Substitutions in an antibody Fv directed at a NADAR family protein

The site on this NADAR family protein from Tsukamurella spumae posed a mixed chemical problem. Aromatic and aliphatic side chains lay close to acidic and basic ones, so a binder had to cover nonpolar surface without burying charges unpaired. All structures and binding outcomes described here were computed from modelled complexes, and none was measured.

Target sequence: MRVIDSFRGEHFFLSNFYPVGIRFRGNIFPSAEHAFMSAKTADERRIEAIRTAATPADAQRIGRSVPLVPDWDRIRFDVMAEVITAKFD

Starting Fv sequence: VH: QVQLQESGAEVMKPGASVKISCKATGYSINRYGMEWMKQRPGGGLEYIGEIYPLLDVVYYNEKFKGKATFTADTSSNTAYMQLSSLTSEDSAVYYCARRYDANEYWGQGTTLTVSS VL: DIELTQSPATLSVTPGDSVSLSCRASQSIKSSLHWYQQKSHEPPRLLIKYANQLQSGIPSRFSGSGSGTDFTLSINSVETEDFGMYFCGQGSSMPITFGGGTKLEIK

Co-folded model of the target and the binder:
Amino acid sequence: MRVIDSFRGEHFFLSNFYPVGIRFRGNIFPSAEHAFMSAKTADERRIEAIRTAATPADAQRIGRSVPLVPDWDRIRFDVMAEVITAKFD
Amino acid sequence: QVQLQESGAEVMKPGASVKISCKATGYSINRYGMEWMKQRPGGGLEYIGEIYPLLDVVYYNEKFKGKATFTADTSSNTAYMQLSSLTSEDSAVYYCARRYDANEYWGQGTTLTVSS
Amino acid sequence: DIELTQSPATLSVTPGDSVSLSCRASQSIKSSLHWYQQKSHEPPRLLIKYANQLQSGIPSRFSGSGSGTDFTLSINSVETEDFGMYFCGQGSSMPITFGGGTKLEIK
Repeated sequence: MRVIDSFRGEHFFLSNFYPVGIRFRGNIFPSAEHAFMSAKTADERRIEAIRTAATPADAQRIGRSVPLVPDWDRIRFDVMAEVITAKFD
Repeated sequence: QVQLQESGAEVMKPGASVKISCKATGYSINRYGMEWMKQRPGGGLEYIGEIYPLLDVVYYNEKFKGKATFTADTSSNTAYMQLSSLTSEDSAVYYCARRYDANEYWGQGTTLTVSS
Repeated sequence: DIELTQSPATLSVTPGDSVSLSCRASQSIKSSLHWYQQKSHEPPRLLIKYANQLQSGIPSRFSGSGSGTDFTLSINSVETEDFGMYFCGQGSSMPITFGGGTKLEIK
């Protein structure tokens, strides 16, 4: 069990880079990282830019600059659990 | 229907340890994090921390580091909180709660009394 | 940590009165303020999320307003089942914190 000291950090789950189609919140994403980064924002143009990014690293780069949804730091682990659940169903 | 069922009331002596359980029904504890709260008599709520079983991650409020330890058993869909080195300051009602952005579901509470 | 200050500590009212409960944050939490009701010997119950989003199953006489640092829970025409404790809570900054509560009591 990993103890965290804060809710910050952008590379917590590197296995998210594996290329696999993920059905998440009504869209199909090329990797878990694409899906996770798309959940950071409600801006539809930014979500589409993330979804169509060529690589998980590009999706992550775009995701670093998006306007965040409310309470992102609190909810991001719940979002990650949702993405991982969608990856393996 | 989501329900959180906590273990029963405990009476403990100072210096002992206690383990409180929170069994979830209606969802998997792998899907949502589980938070733990403390409420002393006549007092407000204090956040102890949370566990994300699927992610194998815990977070502790600094005030409770060394006091509280979170574990989970996904096969029984149950989260646990252990409180160590009990003192009278640990006498309170303890809640588990499922969160996303706010706490919609709460356990019924576990009353802990620490007396000599 | 973000401190939430609730006032008044106690409100004594007659059923049918309309009341407002205050919650003030020590720094801006935008709209990330949630309201809970707690009756004797029961866990808290979520009433309102994000300052003004009334939860399913909560009577429409409850409403919330505010943003930034100042928030209000309003109860229009208090009913006997409304007496109890009311807490505000925030999740904008970790750790999660709660106000000290307002007791709504008869008379």

Binder residues carry the prefix VH or VL and are numbered sequentially along each chain; residues without a prefix belong to the target. Each candidate was built from, and compared with, the working design, meaning the best one up to that point.

VH L55T + VH R99K likely disfavored complex formation. In the starting model, VH L55 in CDR-H2 rested against F13, F77 and M80, while VH R99 in CDR-H3 formed a salt bridge with D78 and a hydrogen bond to the R74 backbone. The candidate had no reliable pose, and this comparison could not separate the two changes.

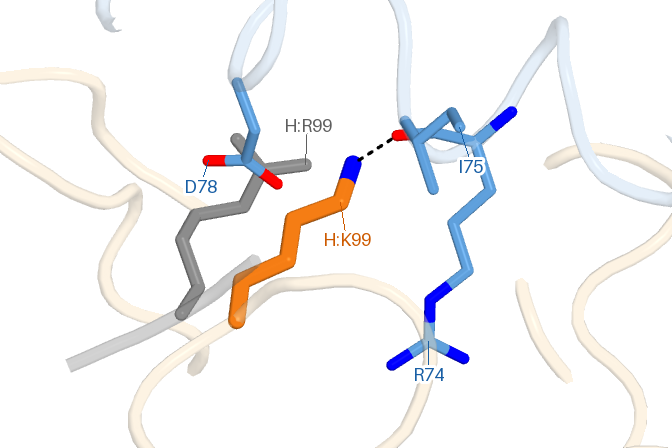
VH R99K near target R74, I75 and D78, with the old side chain gray, the new one orange and target residues blue. These views use one predicted model apiece and draw its polar contacts as dashes; the text counts only contacts that most of the models share.

With VH Y52F, the predicted interaction with the target suffered. The CDR-H2 tyrosine had lain against F77. Phenylalanine retained the ring, yet no dependable pose emerged, suggesting a role for the hydroxyl that the starting contacts did not reveal.

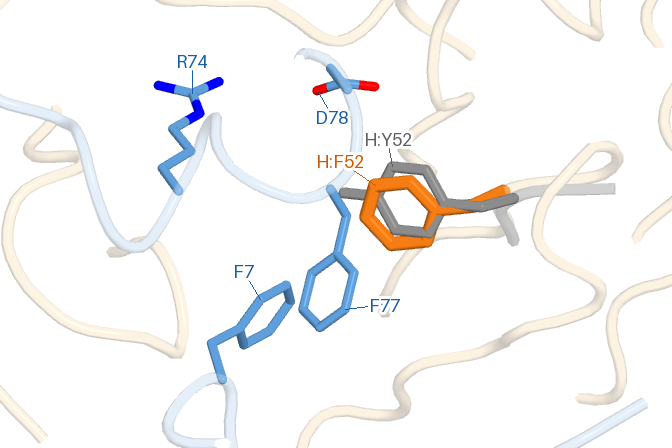
VH Y52F near target F7, R74, F77 and D78.

The binder bearing VH G33P + VH Y100V was predicted to hold the target less well than the working design. The backbone of VH G33 in CDR-H1 had hydrogen-bonded to D78, and VH Y100 had bonded to R25 and contacted I75 and D78. Proline lacks an amide hydrogen and valine a hydroxyl, so either could have contributed to the uncertain pose.

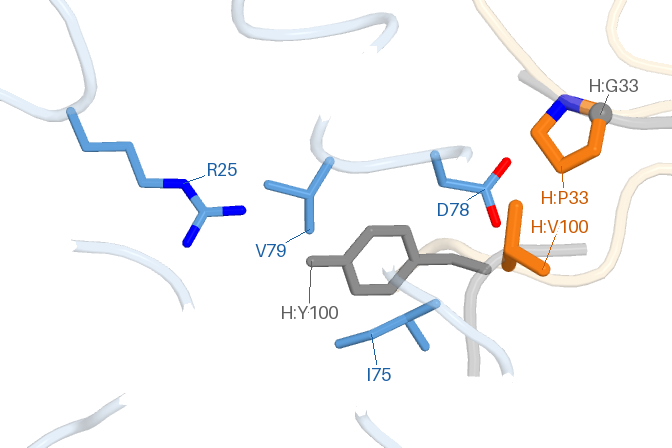
VH G33P + VH Y100V overlaid on the earlier pose, with target R25, I75, D78 and V79.

VH L55R gave a worse predicted binder. No pose could be assigned with confidence, plausibly because a charged group was ill suited to the nonpolar patch of F13, F77 and M80 that leucine had covered.

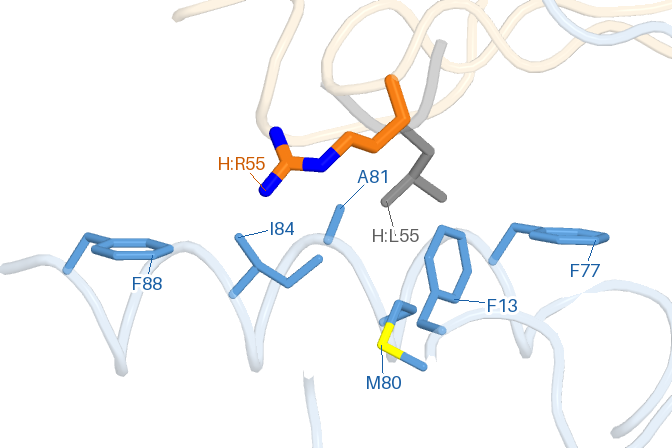
VH L55R overlaid on the earlier pose, with target F13, F77 and M80.

VH L54R + VH L55D likely hindered association. VH L54 had covered A81 and I84, continuing the hydrophobic contact of its neighbor. Two charges here would be costly to strip of water, which may explain why the complex was not modelled convincingly.

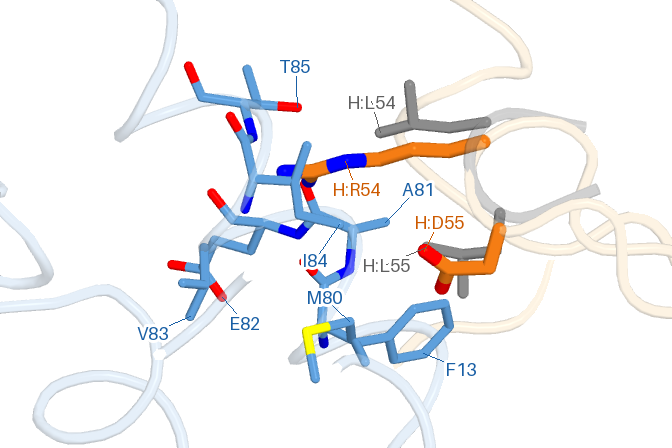
VH L54R + VH L55D overlaid on the earlier pose, with target F13, M80, A81 and I84.

For VH V57L + VL G91D, the computed interaction weakened. VH V57 had packed against I4 and F12, and VL G91 in CDR-L3 lay at the fringe of D71 and R74. Crowding by leucine or repulsion between the new aspartate and D71 was conceivable, but no reliable pose was available to decide.

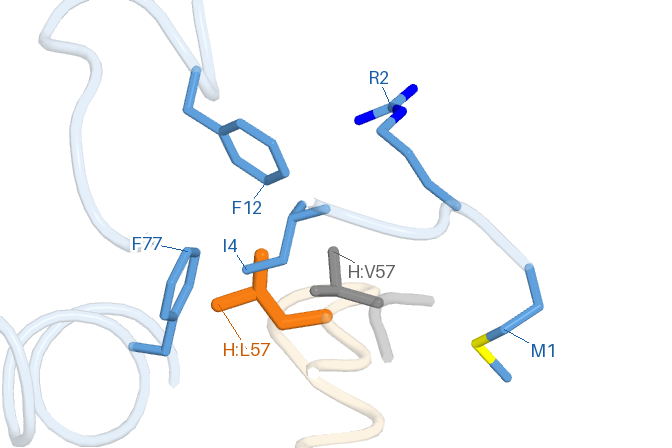
VH V57L overlaid on the earlier pose, with target I4, F12 and F77.

The Fv carrying VH L54A + VL S32F was expected to bind less tightly than the working design. Alanine offered less surface to A81 and I84, and phenylalanine could not reproduce the hydrogen bond from VL S32 in CDR-L1 to D71. The pose was again uncertain.

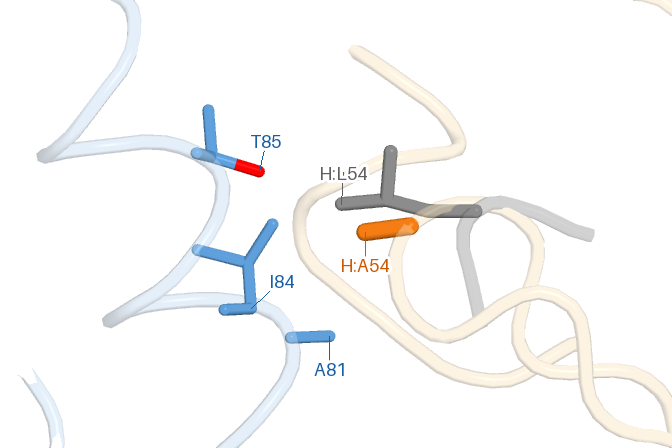
VH L54A near target A81, I84 and T85.

VH R99K alone yielded a far better predicted binder and became the working design. Lysine kept all of arginine's contacts, including the D78 salt bridge and the hydrogen bond to the R74 backbone, and it remained close to the like charge of R74. The contacts therefore did not explain the gain, although a smaller cation may have fitted more easily. The result implicated VH L55T in the first candidate's decline.

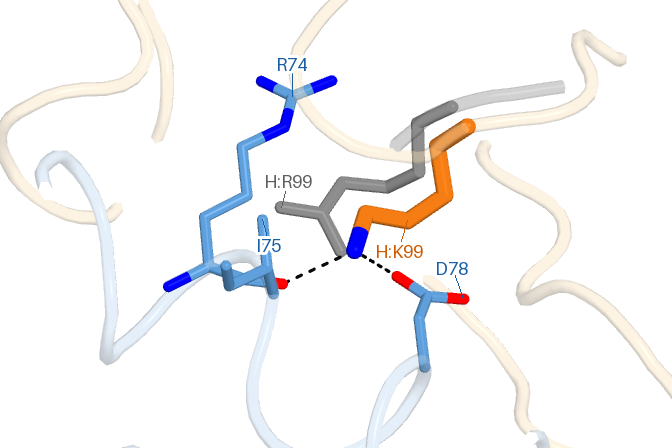
VH R99K near target R74, I75 and D78.

VH Y59P + VL S92K likely left complex formation about unchanged and was not retained. VH Y59 in CDR-H2 had covered I4, D5 and F7, whereas proline only grazed F77. The CDR-L3 lysine, like the serine before it, scarcely reached D71. The pose shifted, giving up contacts with M1 and F7 while VH V57 gained F77, which suggested that the N-terminal contacts were replaceable.

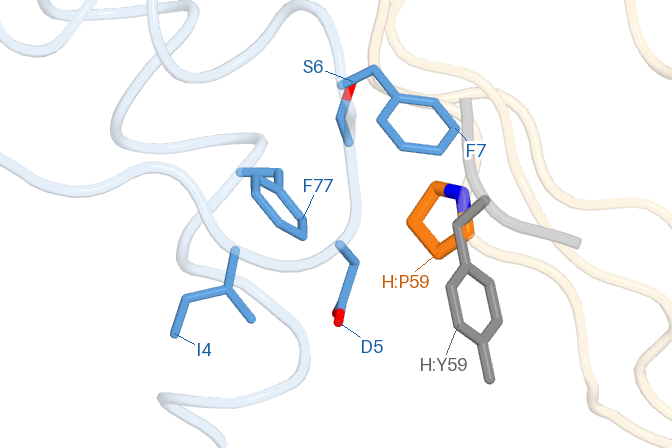
VH Y59P near target I4, D5, F7 and F77.

In the VH L55F + VH V57I variant, the modelled interaction deteriorated. Phenylalanine added A81 and I84 to the leucine's contacts, and isoleucine reached F12 and F77 as well as I4. However, VH Y52 lost its packing against D78. The extra bulk may have disturbed the seating of CDR-H2 despite the broader coverage.

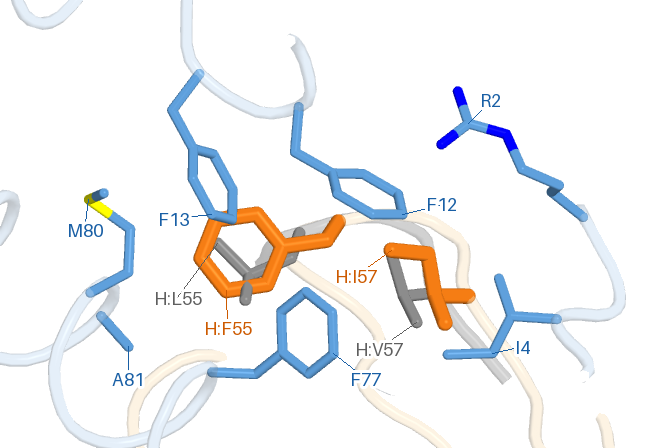
VH L55F + VH V57I near target I4, F12, F13, F77, M80 and A81.

The binder with VH R31G was predicted to adhere far more weakly than the working design. The CDR-H1 arginine had formed a salt bridge with E82, whereas glycine made no lasting contact, and VH Y100 also let go of I75. This pose may have depended on the ion pair, or glycine may have loosened the loop.

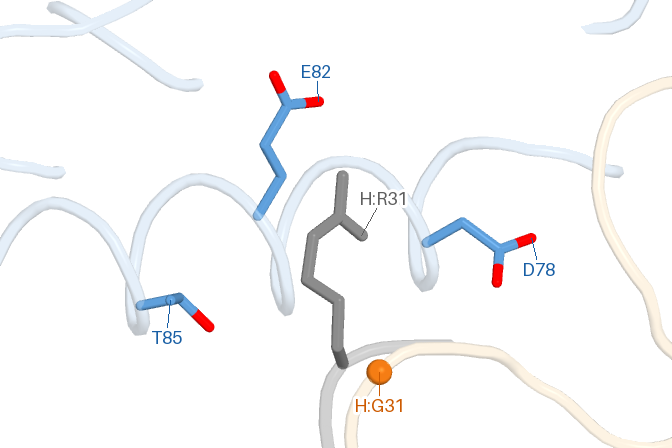
VH R31G near target D78, E82 and T85.

VL Y50F + VL G91P produced a far worse predicted binder. In CDR-L2, phenylalanine still lay against P70 but lost the tyrosine's hydrogen bond to D71. Proline packed against R74, while VL M94 and VL I96 ceased to do so. Either the missing hydroxyl or the rearranged CDR-L3 could have been responsible.

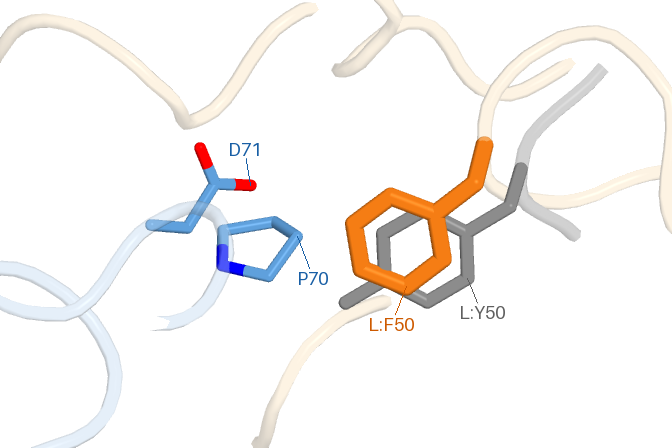
VL Y50F near target P70 and D71.

VH L55T + VL G91Y likely disfavored the complex by a wide margin, and no credible pose was obtained. Threonine was probably too short and polar for F13, F77 and M80, and tyrosine may have been too large for the space beside D71 and R74.

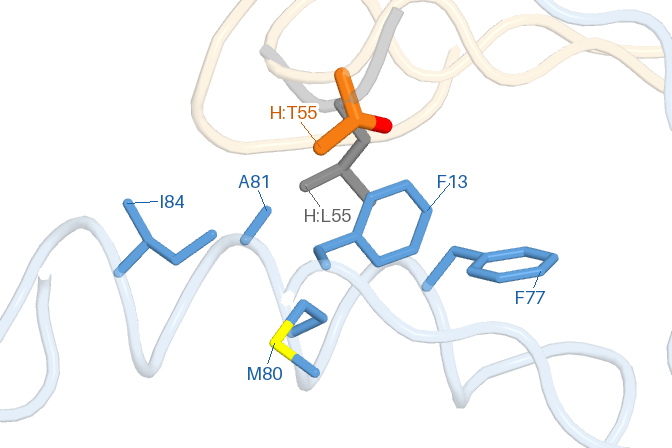
VH L55T overlaid on the earlier pose, with target F13, F77 and M80.

With VH E104Y + VL S92K, the predicted interaction benefited, and both substitutions entered the working design. The CDR-H3 glutamate had made no steady contact, whereas tyrosine brushed R74, and the lysine lay loosely near D71 and D73. VL H34 gained a hydrogen bond to D71 and VH L55 reached A81, while the bond from VH G33 to D78 and the salt bridge from VH E35 to R74 disappeared. A more positive binder may have suited the aspartate-rich surface, but neither change was tested alone.

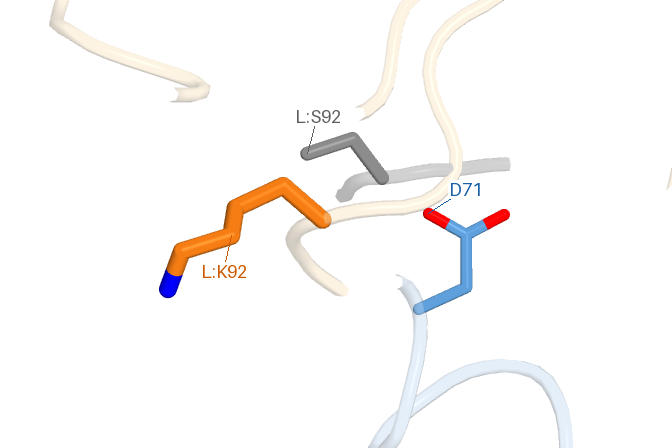
VL S92K near target D71.

The Fv bearing VH R31N + VH Y59N was predicted to bind better than the working design and replaced it. By this stage VH R31 no longer paired with E82 and only skimmed A81 and T85, as asparagine also did, so there was no salt bridge to lose. VH N59 gave up the tyrosine's contacts with I4, D5 and F7 and lightly met F77. VL Y50 gained a hydrogen bond to R74, and VH E50 was no longer close to the like-charged D78. These indirect changes may have outweighed the lost packing.

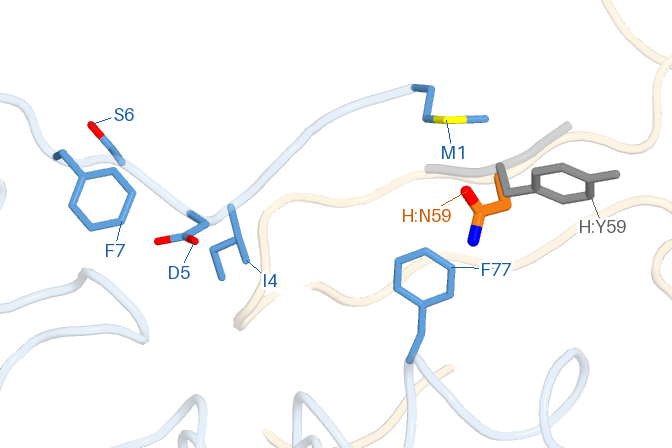
VH Y59N near target I4, D5, F7 and F77.

VH N31S + VH V57P made a far worse predicted binder. Serine kept the same marginal contacts with A81 and T85, but proline lost the valine's packing against F77. The pose moved and VH L54 left A81. Distortion of CDR-H2 by proline was a plausible, though unisolated, cause.

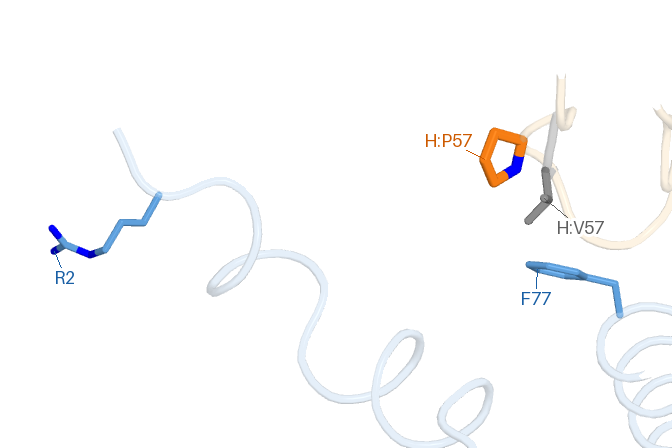
VH V57P near target R2 and F77.

VH L55G + VL Y50F likely impaired complex formation severely. Glycine abandoned F77, M80 and A81 and only approached F12. Phenylalanine retained P70 and D71 but could not hydrogen-bond to R74. In the shifted pose, VH K99 also lost its bond to the R74 backbone, so both nonpolar and polar anchoring appeared to weaken.

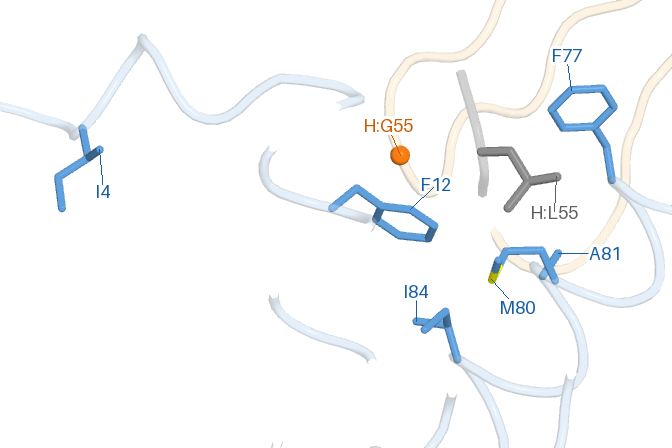
VH L55G near target F12, F77, M80 and A81.

The best design overall carried VH R31N + VH Y59N + VH R99K + VH E104Y + VL S92K. Its interface was modelled with confidence, and it was predicted to bind far better than the starting Fv.

Final Fv sequence: VH: QVQLQESGAEVMKPGASVKISCKATGYSINNYGMEWMKQRPGGGLEYIGEIYPLLDVVNYNEKFKGKATFTADTSSNTAYMQLSSLTSEDSAVYYCARKYDANYYWGQGTTLTVSS VL: DIELTQSPATLSVTPGDSVSLSCRASQSIKSSLHWYQQKSHEPPRLLIKYANQLQSGIPSRFSGSGSGTDFTLSINSVETEDFGMYFCGQGKSMPITFGGGTKLEIK

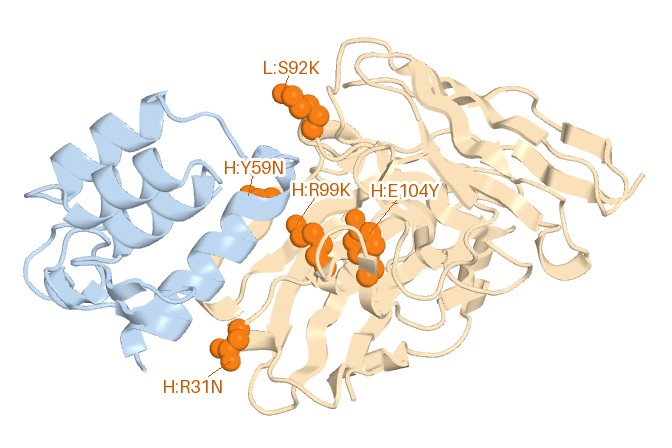
The final complex, with the target pale blue, the binder pale orange and side chains differing from the start as orange spheres.

The predictions favored medium-sized aliphatic side chains over F77, M80, A81 and I84, supplied by VH L54, VH L55 and VH V57. At the neighboring charged surface they favored tyrosine at VH position 52, which finally packed against F77 and hydrogen-bonded to D78, and lysine over arginine at VH position 99, bridging D78 and the R74 backbone. VH D101 also bonded to R74 through backbone. D71 was met by hydrogen-bonding side chains at VL S32 and VL H34, while VL Y50 covered P70 and D71 and bonded to R74. VL M94 and VL I96 provided nonpolar packing against R74.

Packing against the target's N-terminal segment appeared dispensable, and asparagine served at VH position 31 once the E82 salt bridge had gone. The predictions argued against charged, smaller or bulkier residues at VH position 55, removal of the hydroxyl from VH Y52 or VL Y50, glycine at VH position 31, and replacement of VH V57 or VL G91, although most of these were tested only in combination.